Design review of a minibinder against Stage V sporulation protein G

The target was Stage V sporulation protein G from Rhodoblastus acidophilus.

Target sequence: MSQESQGATATLTVVSVEKVQKGRLIGLAVVEVEIDGIPTLMQGFKIMRLPYGGLSCELPCFRHPDGRWLPAVVLTEELTKAIADEVLTIFAAA

Starting binder sequence: DELKEAVAKLLPEVYEELSRVEREYGAKGAEPEYNSSSGKLTIRIYLKDGRVVVGFPEADEVLRLMSKAKSKEKRRRIIRRMIERALRAAQ

Modelled complex:
């Protein structure tokens, strides 16, 4: 009797974008992602200047005791892209 | 592959219906996106209040329903329902 699946939905809110200057790091963003009515606030998205021009938005990271930088969150490719696009759009407009 | 190609062929109909939704809801924008590597379809609706609704429909289920649709009106309803599910989840 299953009819069909409509997939998942996420609602993104870019809560803040802060301009900084530390080498290639030029911004920090806070994004709230709501899935099925449950919000999750993610802090530490990094806006980076690319060597040849352009900008990227990186997921929040943490430092492993062995010295590696690892993602603090792991998202699907599509959700990551949607967040990055919106963060960079807001950053560029500021 | 054939599934990914079939999903890509949905894009004009999805875009058309998203354009109608954009106008009806007064959204700032609405668009589909297709990832040819993964075969994944997403929809994005930019709301007036600054939120972005991102829907991740099950493309294979949409195609299955579309394959049974015998009229343009039924095809539009299938696509419209997919979009409206995402909007309801965002309320």
């Amino acid at each position: 009797m299953s009819q069909e699946s409509q997939g998942a939905t996420a609602t993104l809110t870019v809560v803040s974008v802060e301009k900084v200057q530390k080498g290639r790091l030029i911004g920090l963003a806070v994004v709230e992602v709501e899935i099925d009515g449950i919000p999750t606030l993610m802090q530490g998205f990094k806006i980076m200047r690319l060597p040849y021009g352009g900008l990227s938005c990186e997921l929040p990271c943490f430092r492993h005791p062995d010295g590696r930088w690892l993602p603090a969150v792991v998202l699907t490719e599509e959700l990551t892209k949607a967040i990055a696009d919106e963060v960079l759009t807001i950053f560029a407009a500021a | 592959d054939e599934l990914k190609e079939a999903v890509a062929k949905l894009l004009p109909e999805v875009y058309e219906e998203l354009s109608r939704v954009e106008r009806e809801y007064g959204a700032k924008g609405a668009e589909p996106e297709y990832n040819s590597s993964s075969g994944k379809l997403t929809i994005r609706i930019y709301l007036k209040d600054g939120r972005v609704v991102v829907g991740f429909p099950e493309a294979d289920e949409v195609l299955r329903l579309m394959s049974k649709a015998k009229s343009k009106e039924k095809r539009r309803r299938i696509i419209r329902r997919m979009i409206e599910r995402a909007l309801r989840a965002a309320q």

All structures and binding outcomes described here were computed, not measured.

In the N35F/G55N variant, the binder's predicted hold on the target was stronger. Binder N35 had hydrogen-bonded to target E78, whereas F35 lay across E77, E78 and K81 on the target helix, probably against their carbon stems. On the binder's third strand, N55 added hydrogen bonds to target T9 and the backbone of G7 and A8. Either swap may have helped, and both entered the parent sequence.

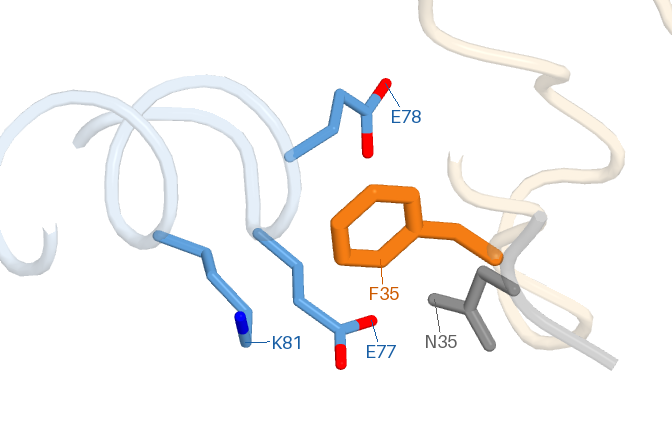
N35F, with the old side chain gray, the new one orange, and target E77, E78 and K81 blue. Throughout, dashed lines are the polar contacts of just the one model drawn; the text goes by what most predictions agree on, which may be fewer bonds.

R23E made predicted binding stronger and was carried forward. Neither residue at this position in the binder's first helix kept contact with the target, so the contacts did not explain the gain.

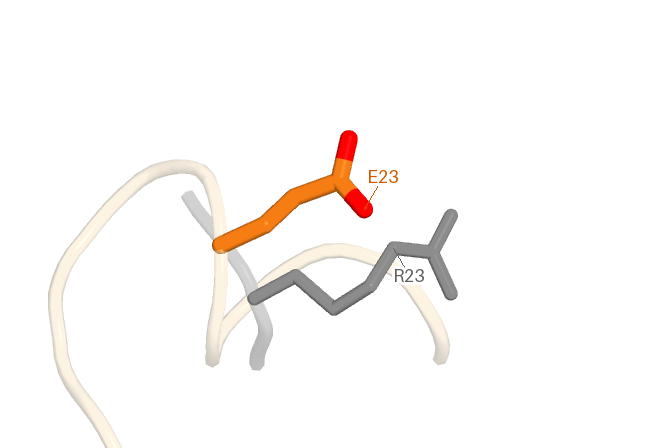
R23E, with no target residue near enough to draw.

With S38N/V54A in the binder, predicted affinity fell sharply. No reliable bound arrangement emerged. In the parent sequence, loop residue S38 had hydrogen-bonded to target E78, while V54 had paired backbones with target A10 and rested against L12 and A82. Alanine may have underfilled that space, though the loop swap could also have mattered.

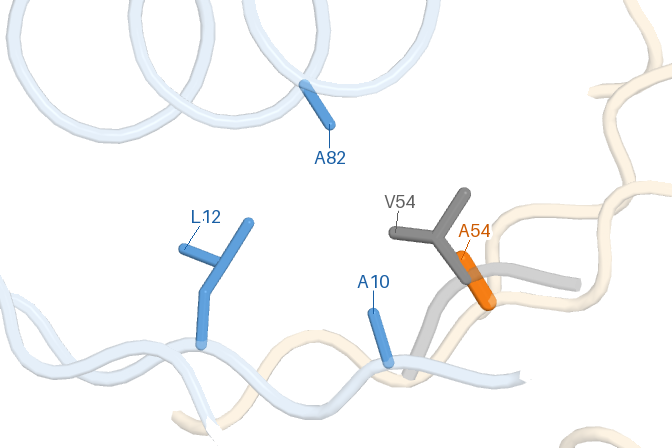
V54A beside target A10, L12 and A82.

In the E33H/R85K variant, the modelled hold was essentially unchanged, and neither swap was kept. Histidine on the first strand gave up a salt bridge to target K81 but removed a negative charge near D85, effects that may have cancelled. In the third helix, lysine traded a hydrogen bond to target Q6 for one to the G7 backbone.

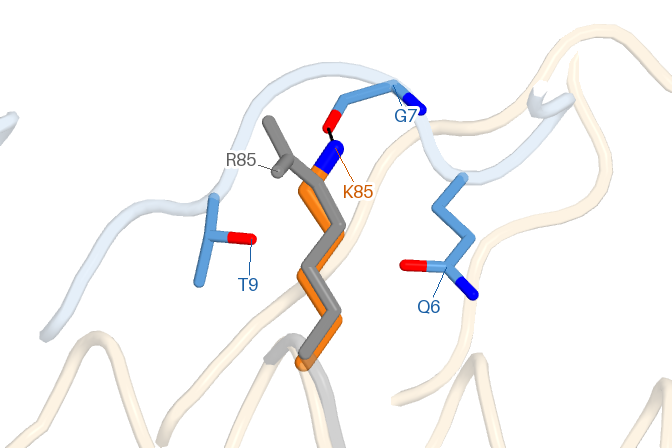
R85K beside target Q6, G7 and T9.

S38L/L65H made predicted binding much weaker. L38 touched target E77 but could not reproduce serine's hydrogen bond to E78. In the binder's second helix, H65 lost leucine's packing against target E4 and only grazed S5. A new salt bridge from binder K40 to target E78 apparently could not compensate.

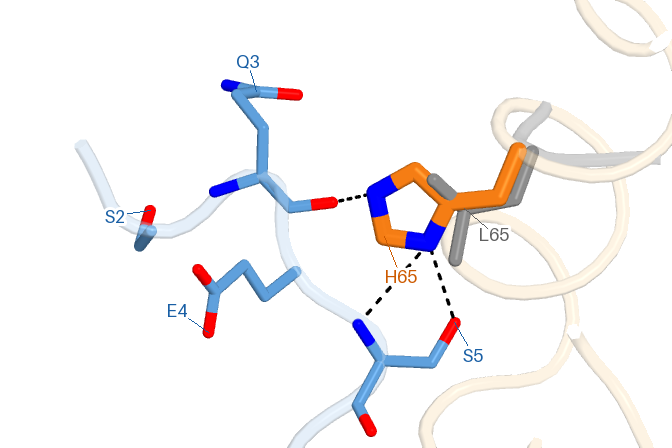
L65H beside target S2, Q3, E4 and S5.

When P57S went into the third strand, predicted affinity held, and the parent sequence stayed. Serine hydrogen-bonded to the backbone of target Q6, where proline had only brushed S5 and G7. Binder N55 meanwhile lost its bond to target G7, perhaps an even trade.

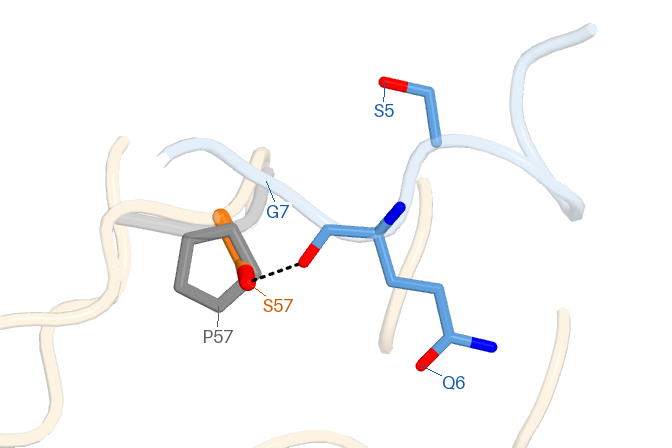
P57S beside target S5, Q6 and G7.

In the R51L/R85T variant, the computed hold was far weaker. L51 still lay against target T11, but the short T85 lost arginine's hydrogen bond to target Q6. Binder E31 also came near target D85, a like charge. Removing two positive charges may have been costly against this acidic surface.

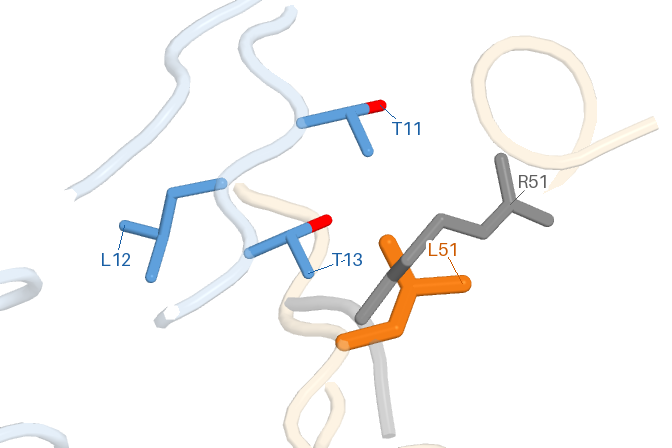
R51L beside target T11, L12 and T13.

V54S/R85Y made predicted binding much weaker, leaving no trustworthy model of the complex. Small, polar serine probably suited the space by target L12 and A82 poorly, echoing the alanine variant. However, the arginine that had bonded to target Q6 was replaced too.

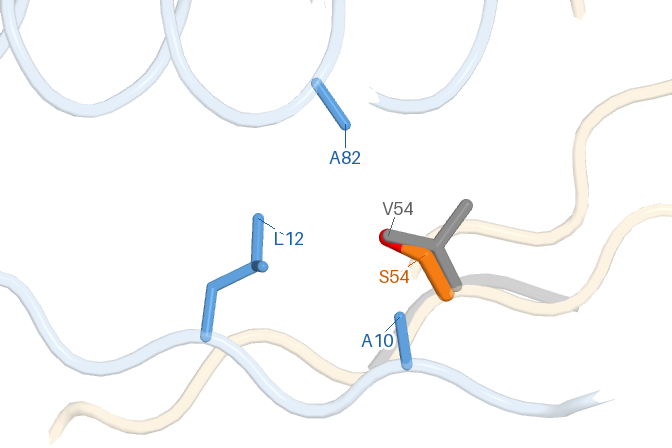
V54S beside target A10, L12 and A82.

With V62I/R81Y in the binder's helices, predicted affinity fell. V62 had grazed target S5 and R81 had leaned on target Q3, but neither replacement kept a steady contact, suggesting a looser grip on the target's N-terminal segment.

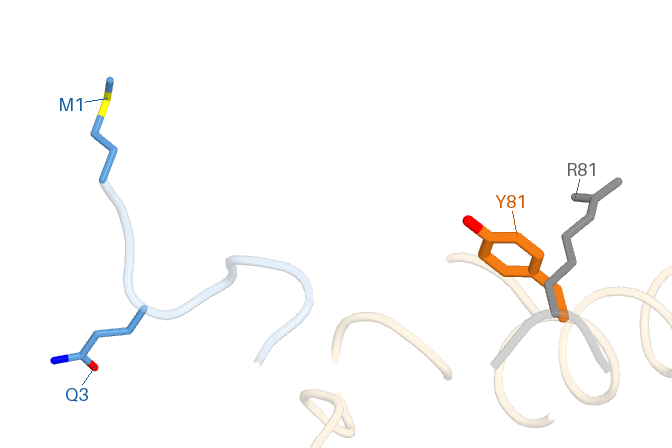
R81Y beside target M1 and Q3.

In the S37T variant, the expected hold was about the same, and serine stayed. This loop position's hydrogen bond to target E77 dwindled to a glancing contact, so the bond probably contributed little.

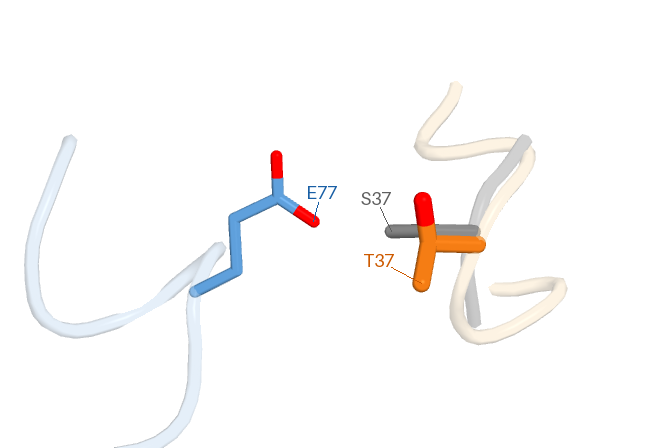
S37T beside target E77.

F35E/V54I made modelled binding much weaker. Glutamate replaced the ring's broad contact with the target helix by a negative charge near E77, a likely repulsion. I54 retained valine's contacts, which pointed toward position 35 as the cause, although binder F56 also lost contact with target A10.

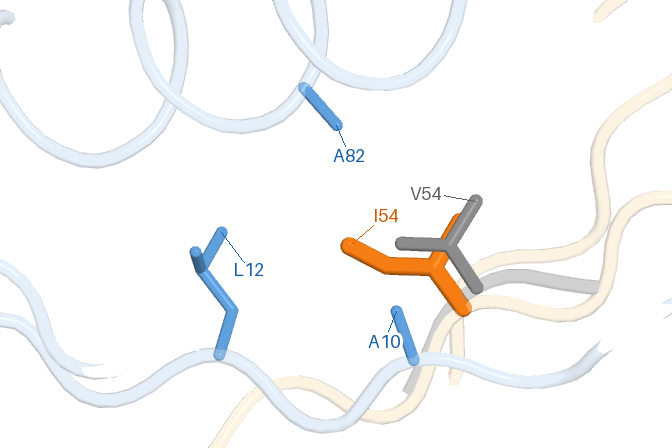
V54I beside target A10, L12 and A82.

When T42V/P57H went into the binder, predicted affinity rose. On the second strand, V42 sat against target E78 as threonine had. H57 hydrogen-bonded to target S5 and nestled against S5 and G7, which proline had hardly reached. Binder L65 and R81 gained contacts with target Q3 and E4, respectively, and binder R85 formed a salt bridge with E4. A better-held N-terminal segment plausibly explained the gain, though the swaps were not separated. Both joined the parent sequence.

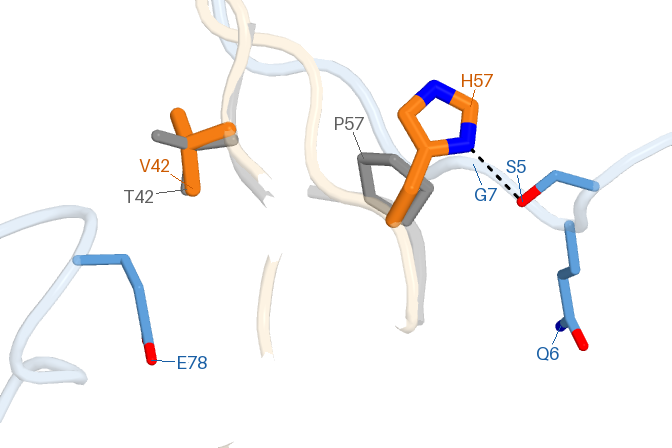
P57H and T42V beside target S5, Q6, G7 and E78.

In the R44K/F56I variant, the predicted hold was stronger, and both swaps were kept. K44 preserved the salt bridge to target D85 and the contact with A82 without arginine's closeness to the positive K81. I56 kept its backbone bond to target A8 and contact with E78, but no longer packed against A8 or L79. Reduced repulsion may have outweighed the lost packing.

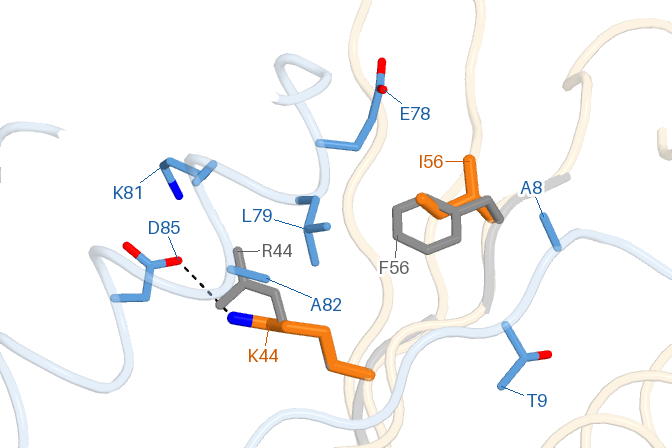
F56I and R44K beside target A8, E78, L79, K81, A82 and D85.

F35L/H57M made predicted binding far weaker. The smaller L35 reached target E78 and K81 but not E77. M57 lost histidine's hydrogen bond to target S5, and binder L65 came away from target E4 and S5. Both the helix and the N-terminal segment thus seemed less well covered.

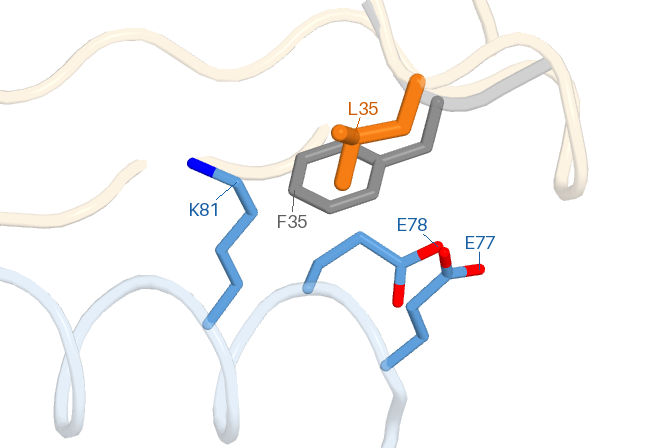
F35L beside target E77, E78 and K81.

With F35W/K44L in the binder, computed affinity fell. Tryptophan covered the same target residues as phenylalanine, but L44 lost the salt bridge to target D85 and scarcely reached A82. The missing charge was a plausible cause, though the larger ring may have contributed.

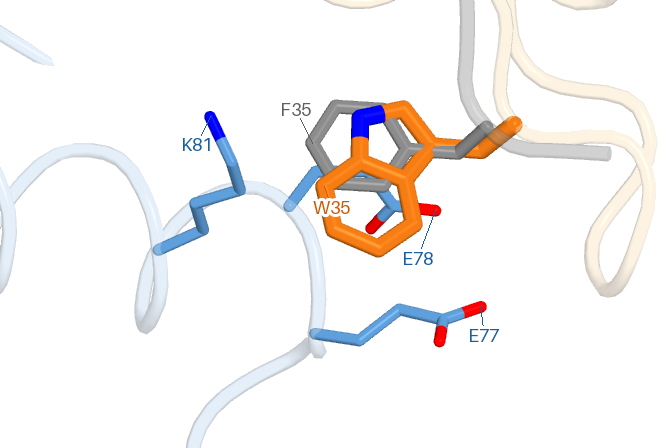
F35W beside target E77, E78 and K81.

In the L65S variant, the modelled hold was roughly unchanged, and leucine stayed. Its packing against target Q3, E4 and S5 gave way to a hydrogen bond with the Q3 backbone, suggesting that this position did not require a hydrophobic side chain.

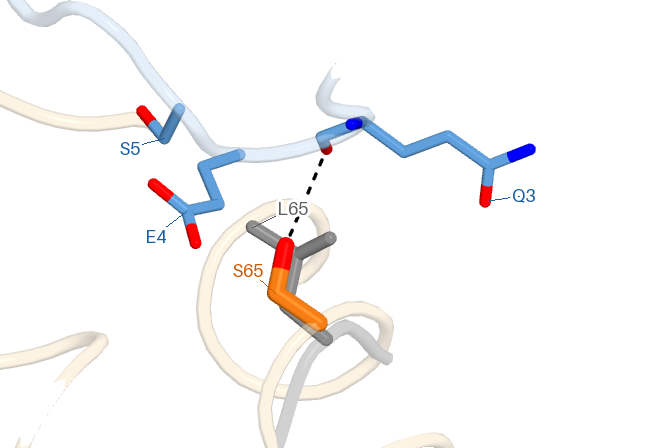
L65S beside target Q3, E4 and S5.

V53F/L65H made predicted binding much weaker. F53 pressed on target T11, which valine had only skimmed, and H65 hydrogen-bonded to the backbone of target Q3 and S5. Yet binder H57, R81 and A89 lost their packing against target S5, E4 and T9, respectively. The new rings may have made their contacts by displacing others.

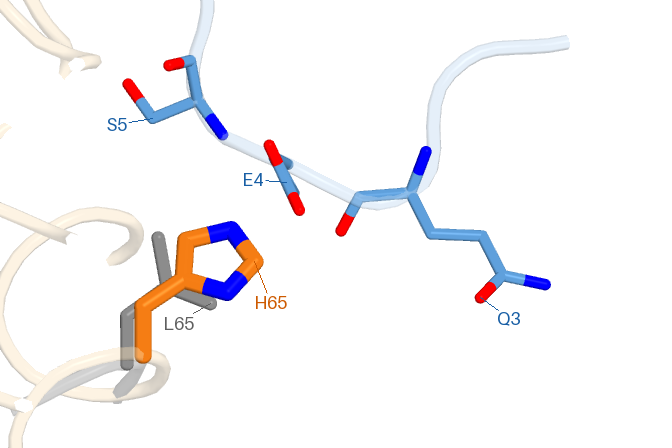
L65H beside target Q3, E4 and S5.

When F35W/A86L went into the binder, predicted affinity fell steeply. W35 again kept phenylalanine's partners, and L86 in the third helix, like alanine, hardly met target T9. However, binder E33 lost its salt bridge to target K81, and binder I56 and A89 left target E78 and T9, respectively. Added bulk may have disturbed the fit.

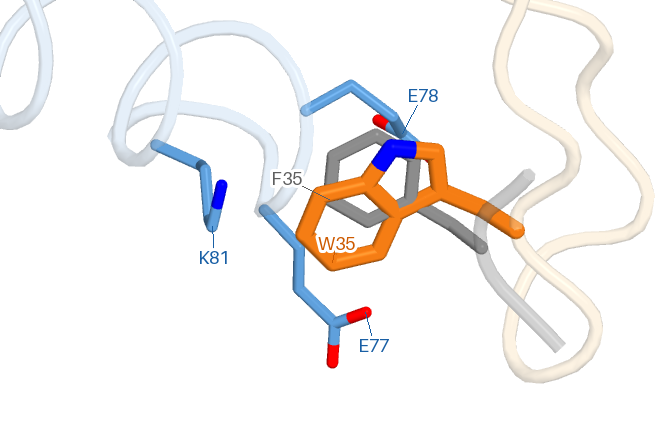
F35W beside target E77, E78 and K81.

In the F35R/I56R variant, the expected hold was far weaker. The arginines formed salt bridges to target E77 and E78, but position 35 lost contact with target K81, and binder V54 lost its packing against target L12 and A82. Charge pairing apparently could not replace a close nonpolar fit.

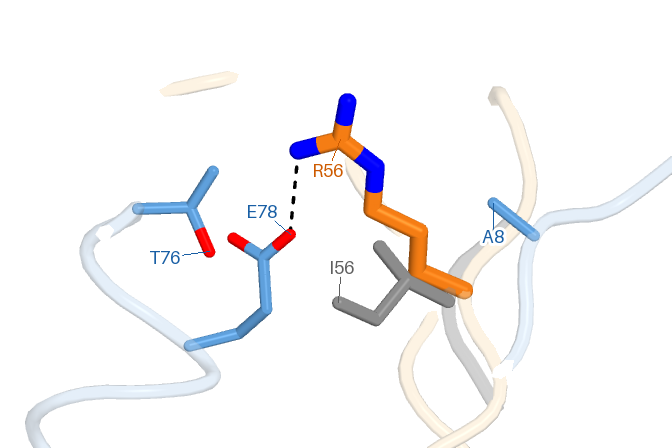
I56R beside target A8, T76 and E78.

The best design carried R23E/N35F/T42V/R44K/G55N/F56I/P57H. It was predicted to bind far better than the starting binder, with a confidently modelled interface.

Final binder sequence: DELKEAVAKLLPEVYEELSRVEEEYGAKGAEPEYFSSSGKLVIKIYLKDGRVVVNIHEADEVLRLMSKAKSKEKRRRIIRRMIERALRAAQ

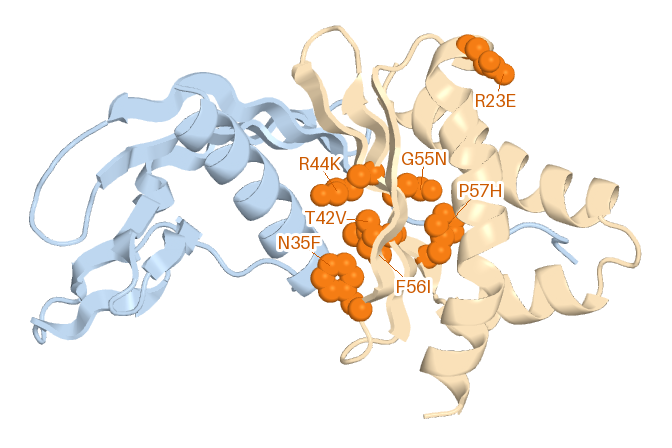
The final complex, with the target pale blue, the binder pale orange, and side chains that differ from the start as orange spheres.

The predictions favored a binder whose third strand paired with the target's strand, through backbone bonds from V52, V54 and I56 to target L12, A10 and A8. They favored valine at 54 against target L12 and A82, and a polar asparagine at 55 bonding to target T9. Along the target helix, the preferred combination was phenylalanine at 35 over E77, E78 and K81, serine at 38 bonding to E78, valine at 42 beside it, and lysine at 44 pairing with D85. At the target's N-terminal segment, it was histidine at 57 bonding to S5 and arginines at 81 and 85 pairing with E4. Away from the interface, glutamate was preferred to arginine at 23.

The predictions tolerated S37T, L65S and E33H/R85K. They disfavored variants that shrank V54, replaced F35 or S38, removed the positive charge at 44, 81 or 85, put histidine at 65, added bulk at 53 or 86, or gained salt bridges at the expense of packing. All these warnings came from paired swaps, so each applies most firmly to the combinations tried.